The target is a bacterial four-helix bundle protein: MDFRDLDVWNLSMDLVEDVYKVTKALPKSEMFGLIDQMRRASISIPSNIAEGNGRQHSREYINFLYIALGSLLELITQTELARRLDYISSEQSLLITEKCTTINKMLRALIRAIKKDRVR

The starting design was an 89-residue minibinder: MDKRDREILATVLKAAKKVFVDGDDDDSFDDDDDIDDIYNVLYFALRRFFGDEEAEFEAREFERKVRENARNGKSPREIFEALIREVLR

The site lay along the target's helices, where Y66, I67, L69, G70, L73, I76 and T77 formed a mostly nonpolar strip, with acidic E74 and E80 and basic R84, R108 and K115 nearby. The binder laid its first two helices against this surface. Every structure described here, and every gain, loss or tie, is a computational estimate rather than a measurement.

## Trial 1: K14Y/R48K/F49V

In the starting binder, K14 sat near the like charge of target R84, R48 packed and paired with target E74, and F49 rested on target E74, T77 and Q78. The predicted effect of K14Y/R48K/F49V on binding was a reduction. K48 kept the salt bridge, but Y14 and V49 found no steady partners, and binder T11 and V12 lost contacts too. The three changes could not be separated here.

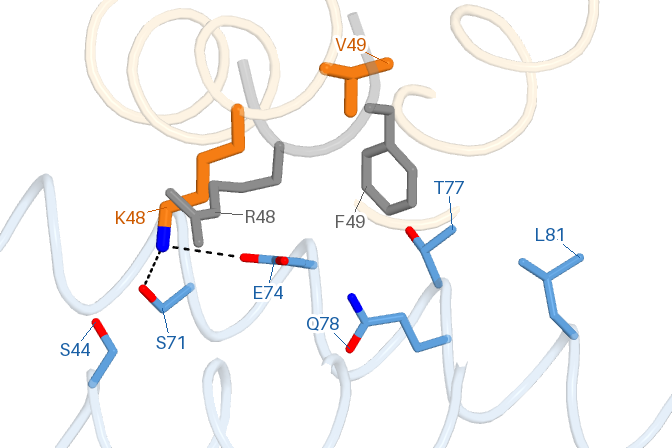
R48K and F49V near target E74, T77 and Q78, with old side chains gray, new ones orange and target residues blue. Dashes in these pictures mark polar contacts in a single prediction; only those that persist from model to model count as bonds in the text.

## Trial 2: V41W/F44V/R48K

Binder V41 touched target Y66, L69 and L73, F44 touched target Y66 and I67, and R48 paired with target E74. The V41W/F44V/R48K variant was predicted to bind far worse than the start. It could not be placed reliably on the target, so crowding by the large tryptophan is only a guess.

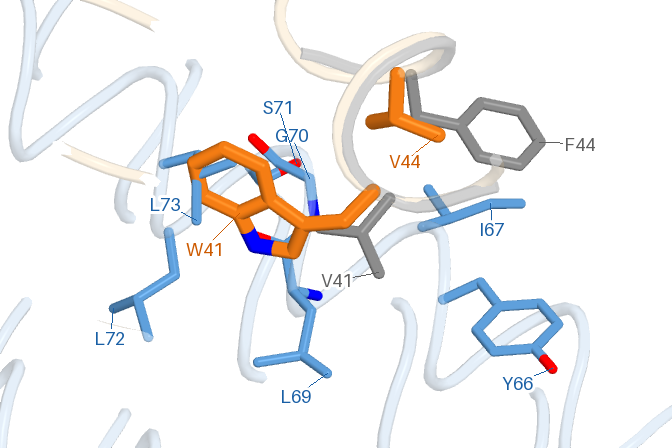
V41W and F44V, overlaid on the earlier pose, near target Y66, I67, L69 and L73.

## Trial 3: D37N

Binder D37 packed against and hydrogen-bonded to target Y66, and formed a salt bridge with target K115. D37N appeared to leave predicted affinity far lower. Asparagine still touched Y66 but made neither polar link, and the surrounding packing shifted. The two side chains are similar in size, which suggests that the charge mattered.

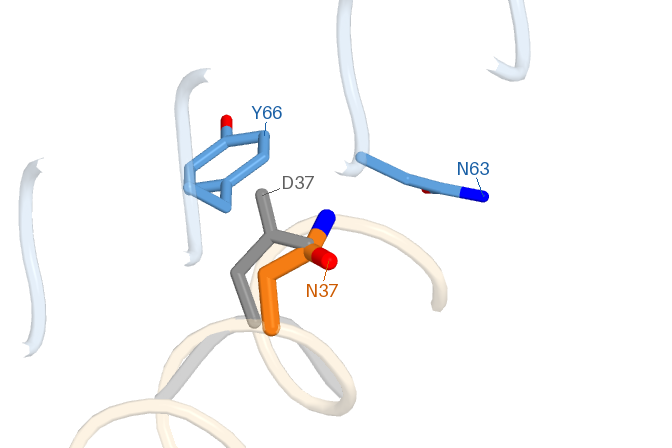
D37N near target N63 and Y66, with the old binder overlaid on the new pose.

## Trial 4: F49S

F49S removed the binder ring that covered target E74, T77 and Q78. Judged against the start, its computed effect was weaker binding. Serine made no lasting contact, and binder T11 and V12 lost the same packing as in trial 1. The ring probably helped seat the neighboring helix as well as its own.

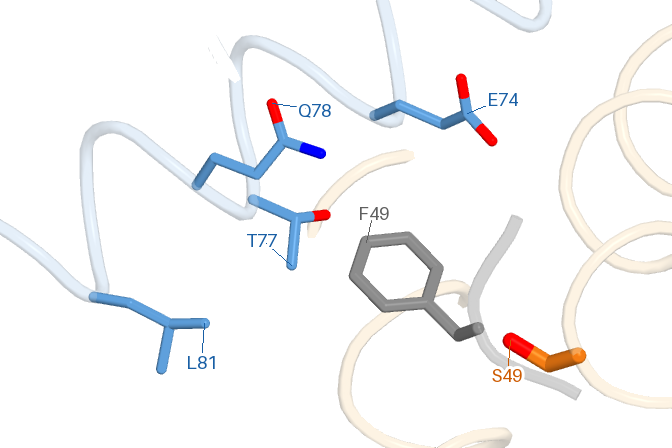
F49S near target E74, T77, Q78 and L81.

## Trial 5: A15L

The methyl group of binder A15 sat against target I76. The A15L variant was modelled as binding far worse. No dependable pose emerged, perhaps because leucine needed more room than this spot offered.

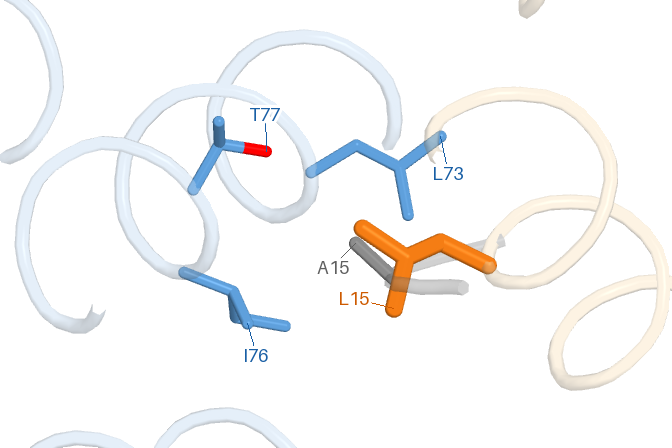
A15L near target L73, I76 and T77.

## Trial 6: T11L

Binder T11 lay against target T77 and E80. T11L seemed to leave predicted affinity much higher. Leucine reached target L81, and replacing a short polar side chain with a longer hydrophobic one likely buried more nonpolar surface. This variant became the current lead.

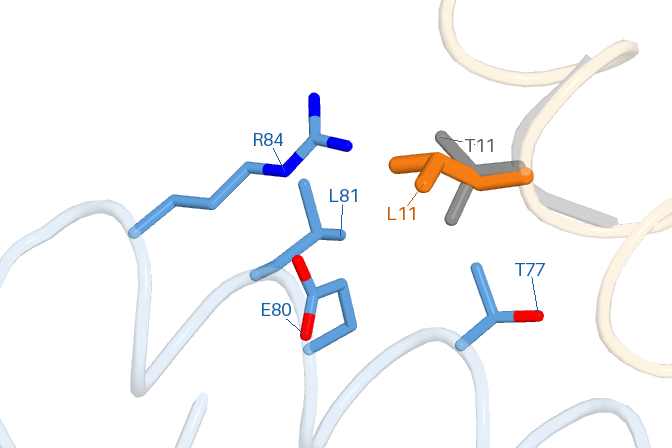
T11L near target T77, E80, L81 and R84.

## Trial 7: G23S

Binder G23, at the end of helix 1, only grazed target K105. Against the current lead, the predicted effect of G23S was neutral. Serine hydrogen-bonded to target N104 and leaned on K105, but such a bond may do little more than replace one to water. The change was not kept.

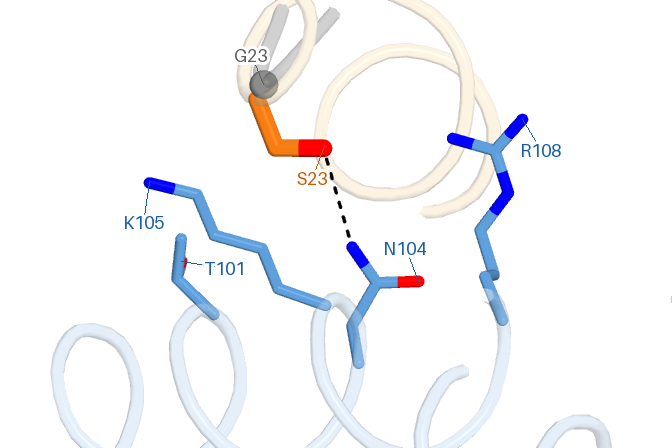
G23S near target N104 and K105.

## Trial 8: L11F

L11F put a ring where the binder's leucine met target L81. This variant was expected to bind far worse than the current lead. Phenylalanine touched target L81 and R84, while binder V12 lost its hold on target T77. The bulkier, flatter side chain may have disturbed the fit next door.

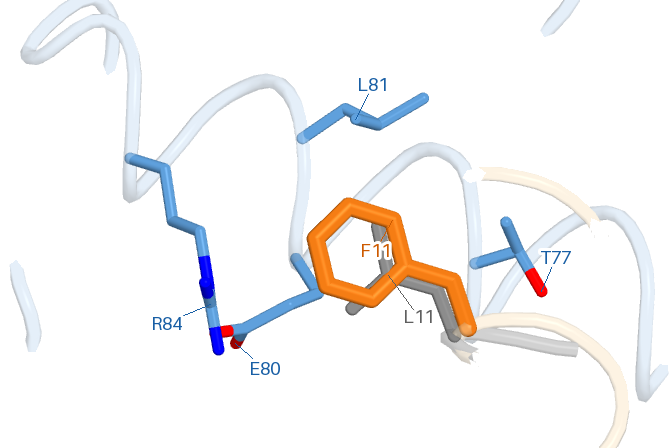
L11F near target T77, L81 and R84.

## Trial 9: D37S

D37S replaced the binder aspartate that linked to target Y66 and K115. Computed affinity came out far lower. Serine stayed against Y66 without the hydrogen bond or salt bridge, and binder F44 slipped off Y66. As with asparagine, losing the carboxylate beside a basic patch was the likely cost.

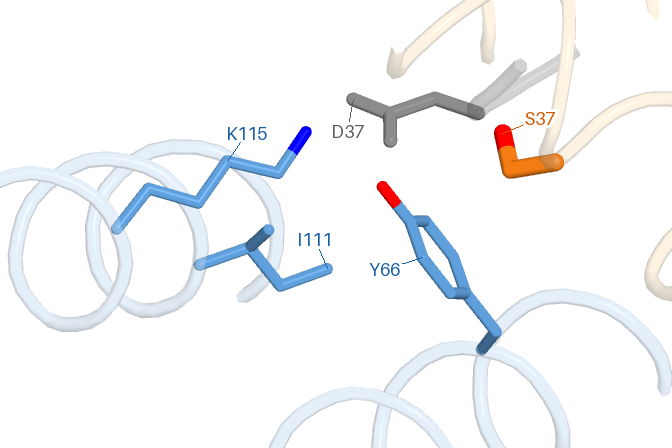
D37S near target Y66, I111 and K115.

## Trial 10: F44Y

Binder F44 lay across target Y66 and I67. The modelled effect of F44Y on binding was neutral. Tyrosine preserved both contacts and added a hydrogen bond to target N63, which apparently contributed little. The current lead stood.

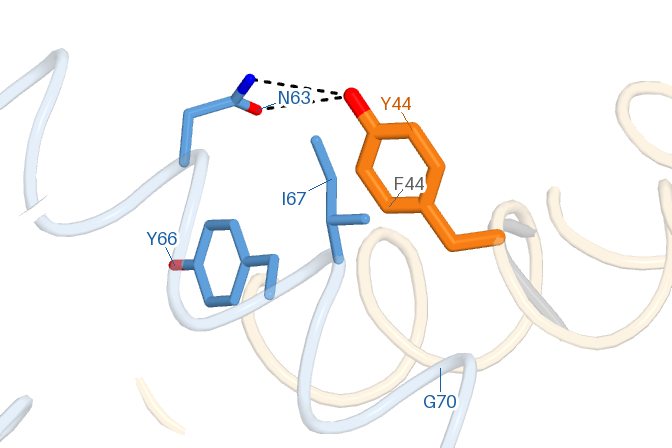
F44Y near target N63, Y66 and I67.

## Trial 11: F44N

F44N swapped that same ring on target Y66 and I67 for a small amide. The variant was predicted to bind about as well as the current lead, and was not kept. Asparagine retained only the I67 contact, suggesting that a ring was dispensable here.

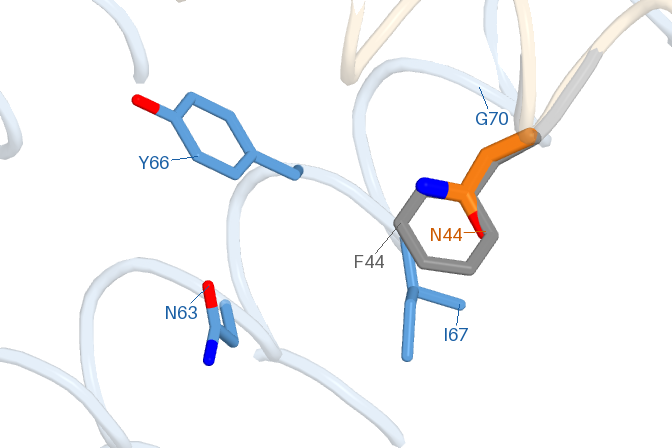
F44N near target Y66 and I67.

## Trial 12: K18N

In the current lead, K18 on helix 1 rested against target I76. K18N appeared to leave predicted affinity where it was. Asparagine just brushed target T101, and binder V19 lost a backbone hydrogen bond to target N104, while binder D34 gained salt bridges to target R108 and R112. These shifts may have cancelled out, and K18 stayed.

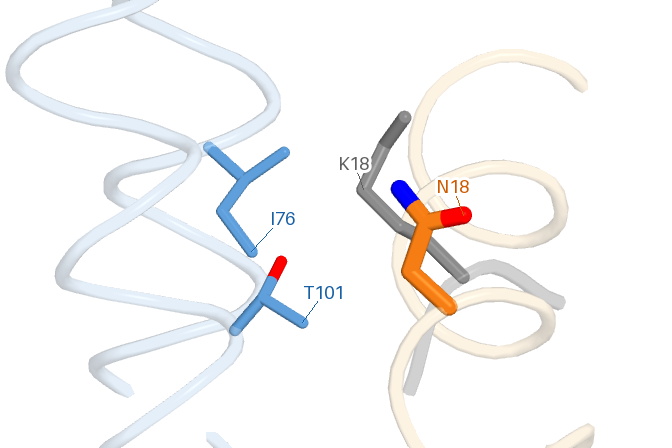
K18N near target I76 and T101.

## Trial 13: V41A

Binder V41, on helix 2, contacted target Y66, L69 and L73. The predicted effect of V41A was an improvement. Alanine kept L69 and L73, binder K18 reached target T97, and binder D33 met target R112 and took over the K115 salt bridge from D37. Binder V19 lost target L73. A smaller side chain may have let the helices settle more comfortably, and V41A joined T11L in the current lead.

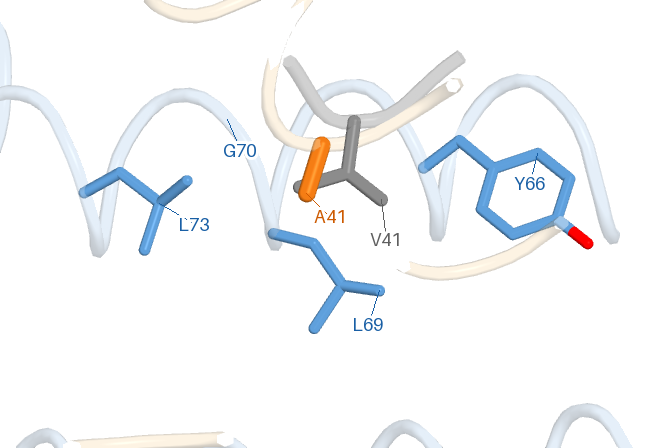
V41A near target Y66, L69, G70 and L73.

## Trial 14: D36E

Binder D36 made only glancing contact with target Y66 and K115. The D36E variant was computed to bind much the same, and was left behind. The longer glutamate formed a salt bridge with K115, perhaps adding little because binder D33 already paired with that lysine.

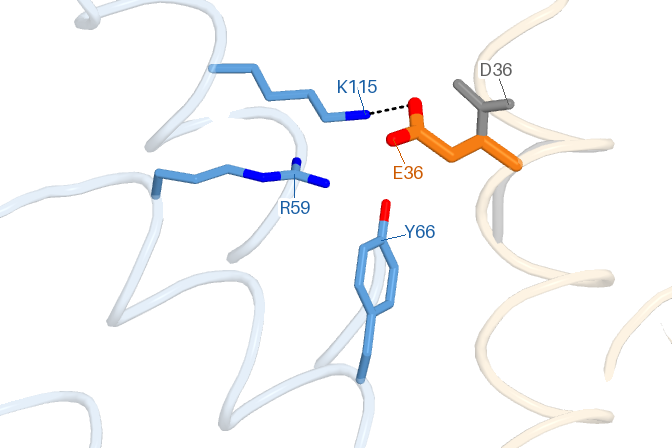
D36E near target R59, Y66 and K115.

## Trial 15: L11F/V12A/N40D

Binder L11 now touched target T77 and L81, V12 touched target T77, and N40 touched target Y66. L11F/V12A/N40D left expected affinity far lower. There was no trustworthy pose to inspect. L11F was a plausible contributor, given its result alone, but the other changes may also have hurt.

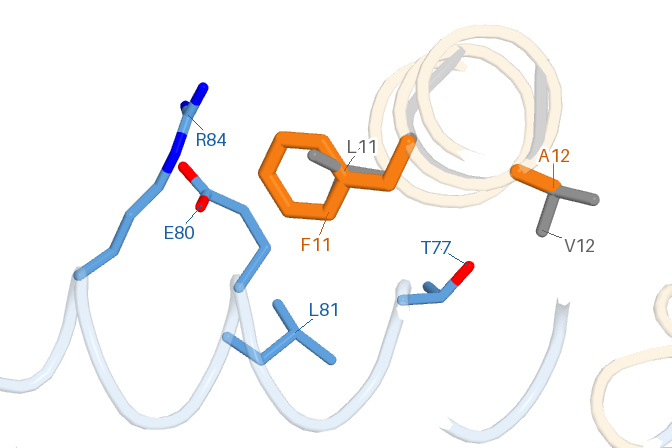
L11F and V12A near target T77, E80, L81 and R84.

## Trial 16: I8L/D27F/E56Q

The binder's I8 in helix 1, D27 in the loop and E56 in helix 3 all lacked stable target contacts. The combined effect of I8L/D27F/E56Q was better predicted binding. F27 lay against target R108, L8 skimmed target T77, and Q56 found no steady partner. Binder D24 and D36 gained salt bridges to target R108 and K115, respectively, while D37 let go of target Y66. An aromatic ring against arginine is often favorable, but no change was tested alone. All three entered the current lead.

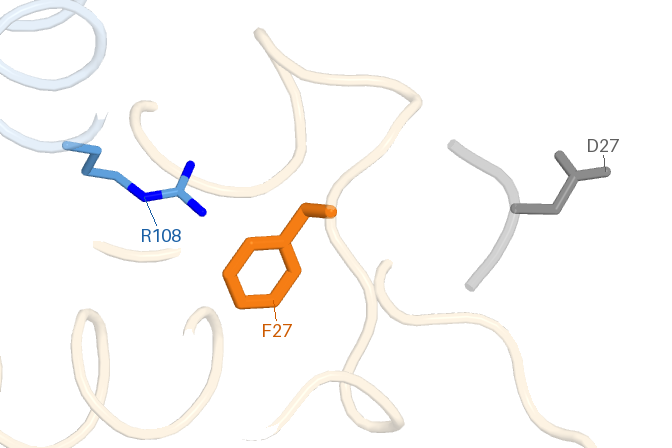
D27F near target R108, with the old binder overlaid on the new pose.

## Trial 17: V12Q/N40W/A45G

Binder V12 sat on target T77, N40 on target Y66, and A45 on target G70 and L73. V12Q/N40W/A45G seemed to leave predicted affinity about where it was. Q12 touched L73 and hydrogen-bonded to T77, W40 stayed on Y66, and G45 scarcely reached G70. Binder K18 also paired with target E98. The gains may have offset the lost methyl group, and the changes were not kept.

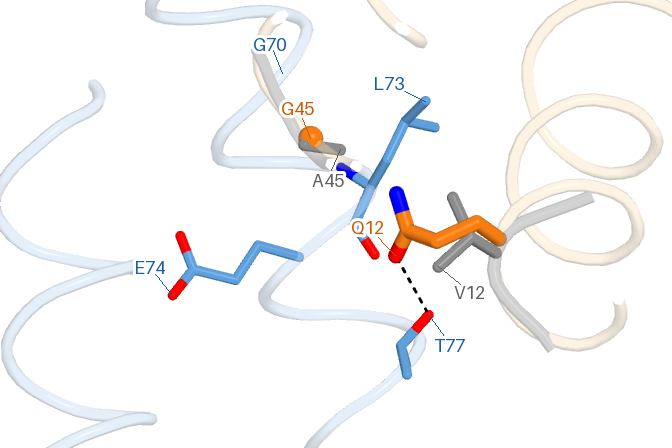
V12Q and A45G near target G70, L73 and T77.

## The final design and its lessons

The best design came from trial 16, carried I8L/T11L/D27F/V41A/E56Q, and was predicted to bind far better than the start: MDKRDRELLALVLKAAKKVFVDGDDDFSFDDDDDIDDIYNALYFALRRFFGDEEAQFEAREFERKVRENARNGKSPREIFEALIREVLR

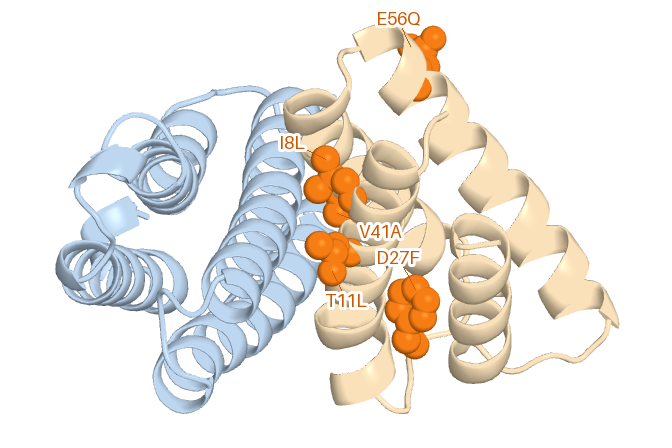
The final complex, with the target pale blue, the binder pale orange and side chains that differ from the start as orange spheres.

Along the target's nonpolar strip, the predictions favored hydrophobic side chains of well-matched size: leucine at binder position 11 against target T77 and L81, alanine at 15 and 41 near target L73, and phenylalanine at 49 over target E74 and T77. Extra bulk at 11 or 15 was very costly, and shrinking 49 to serine also hurt. Position 44 was more forgiving.

At the target's basic patch of R108, R112 and K115, the predictions favored acidic partners, supplied in the final binder by D24, D33, D34, D36 and D37. The evidence was strongest for D37, which ended up paired with R108 and R112, and whose neutral replacements fared far worse. A ring at binder position 27 may help too, though it was never tested alone. Extra polar links from positions 23, 36 and 44 brought no clear predicted gain, so the priority appears to be a close hydrophobic fit that avoids crowding and keeps the charge at 37.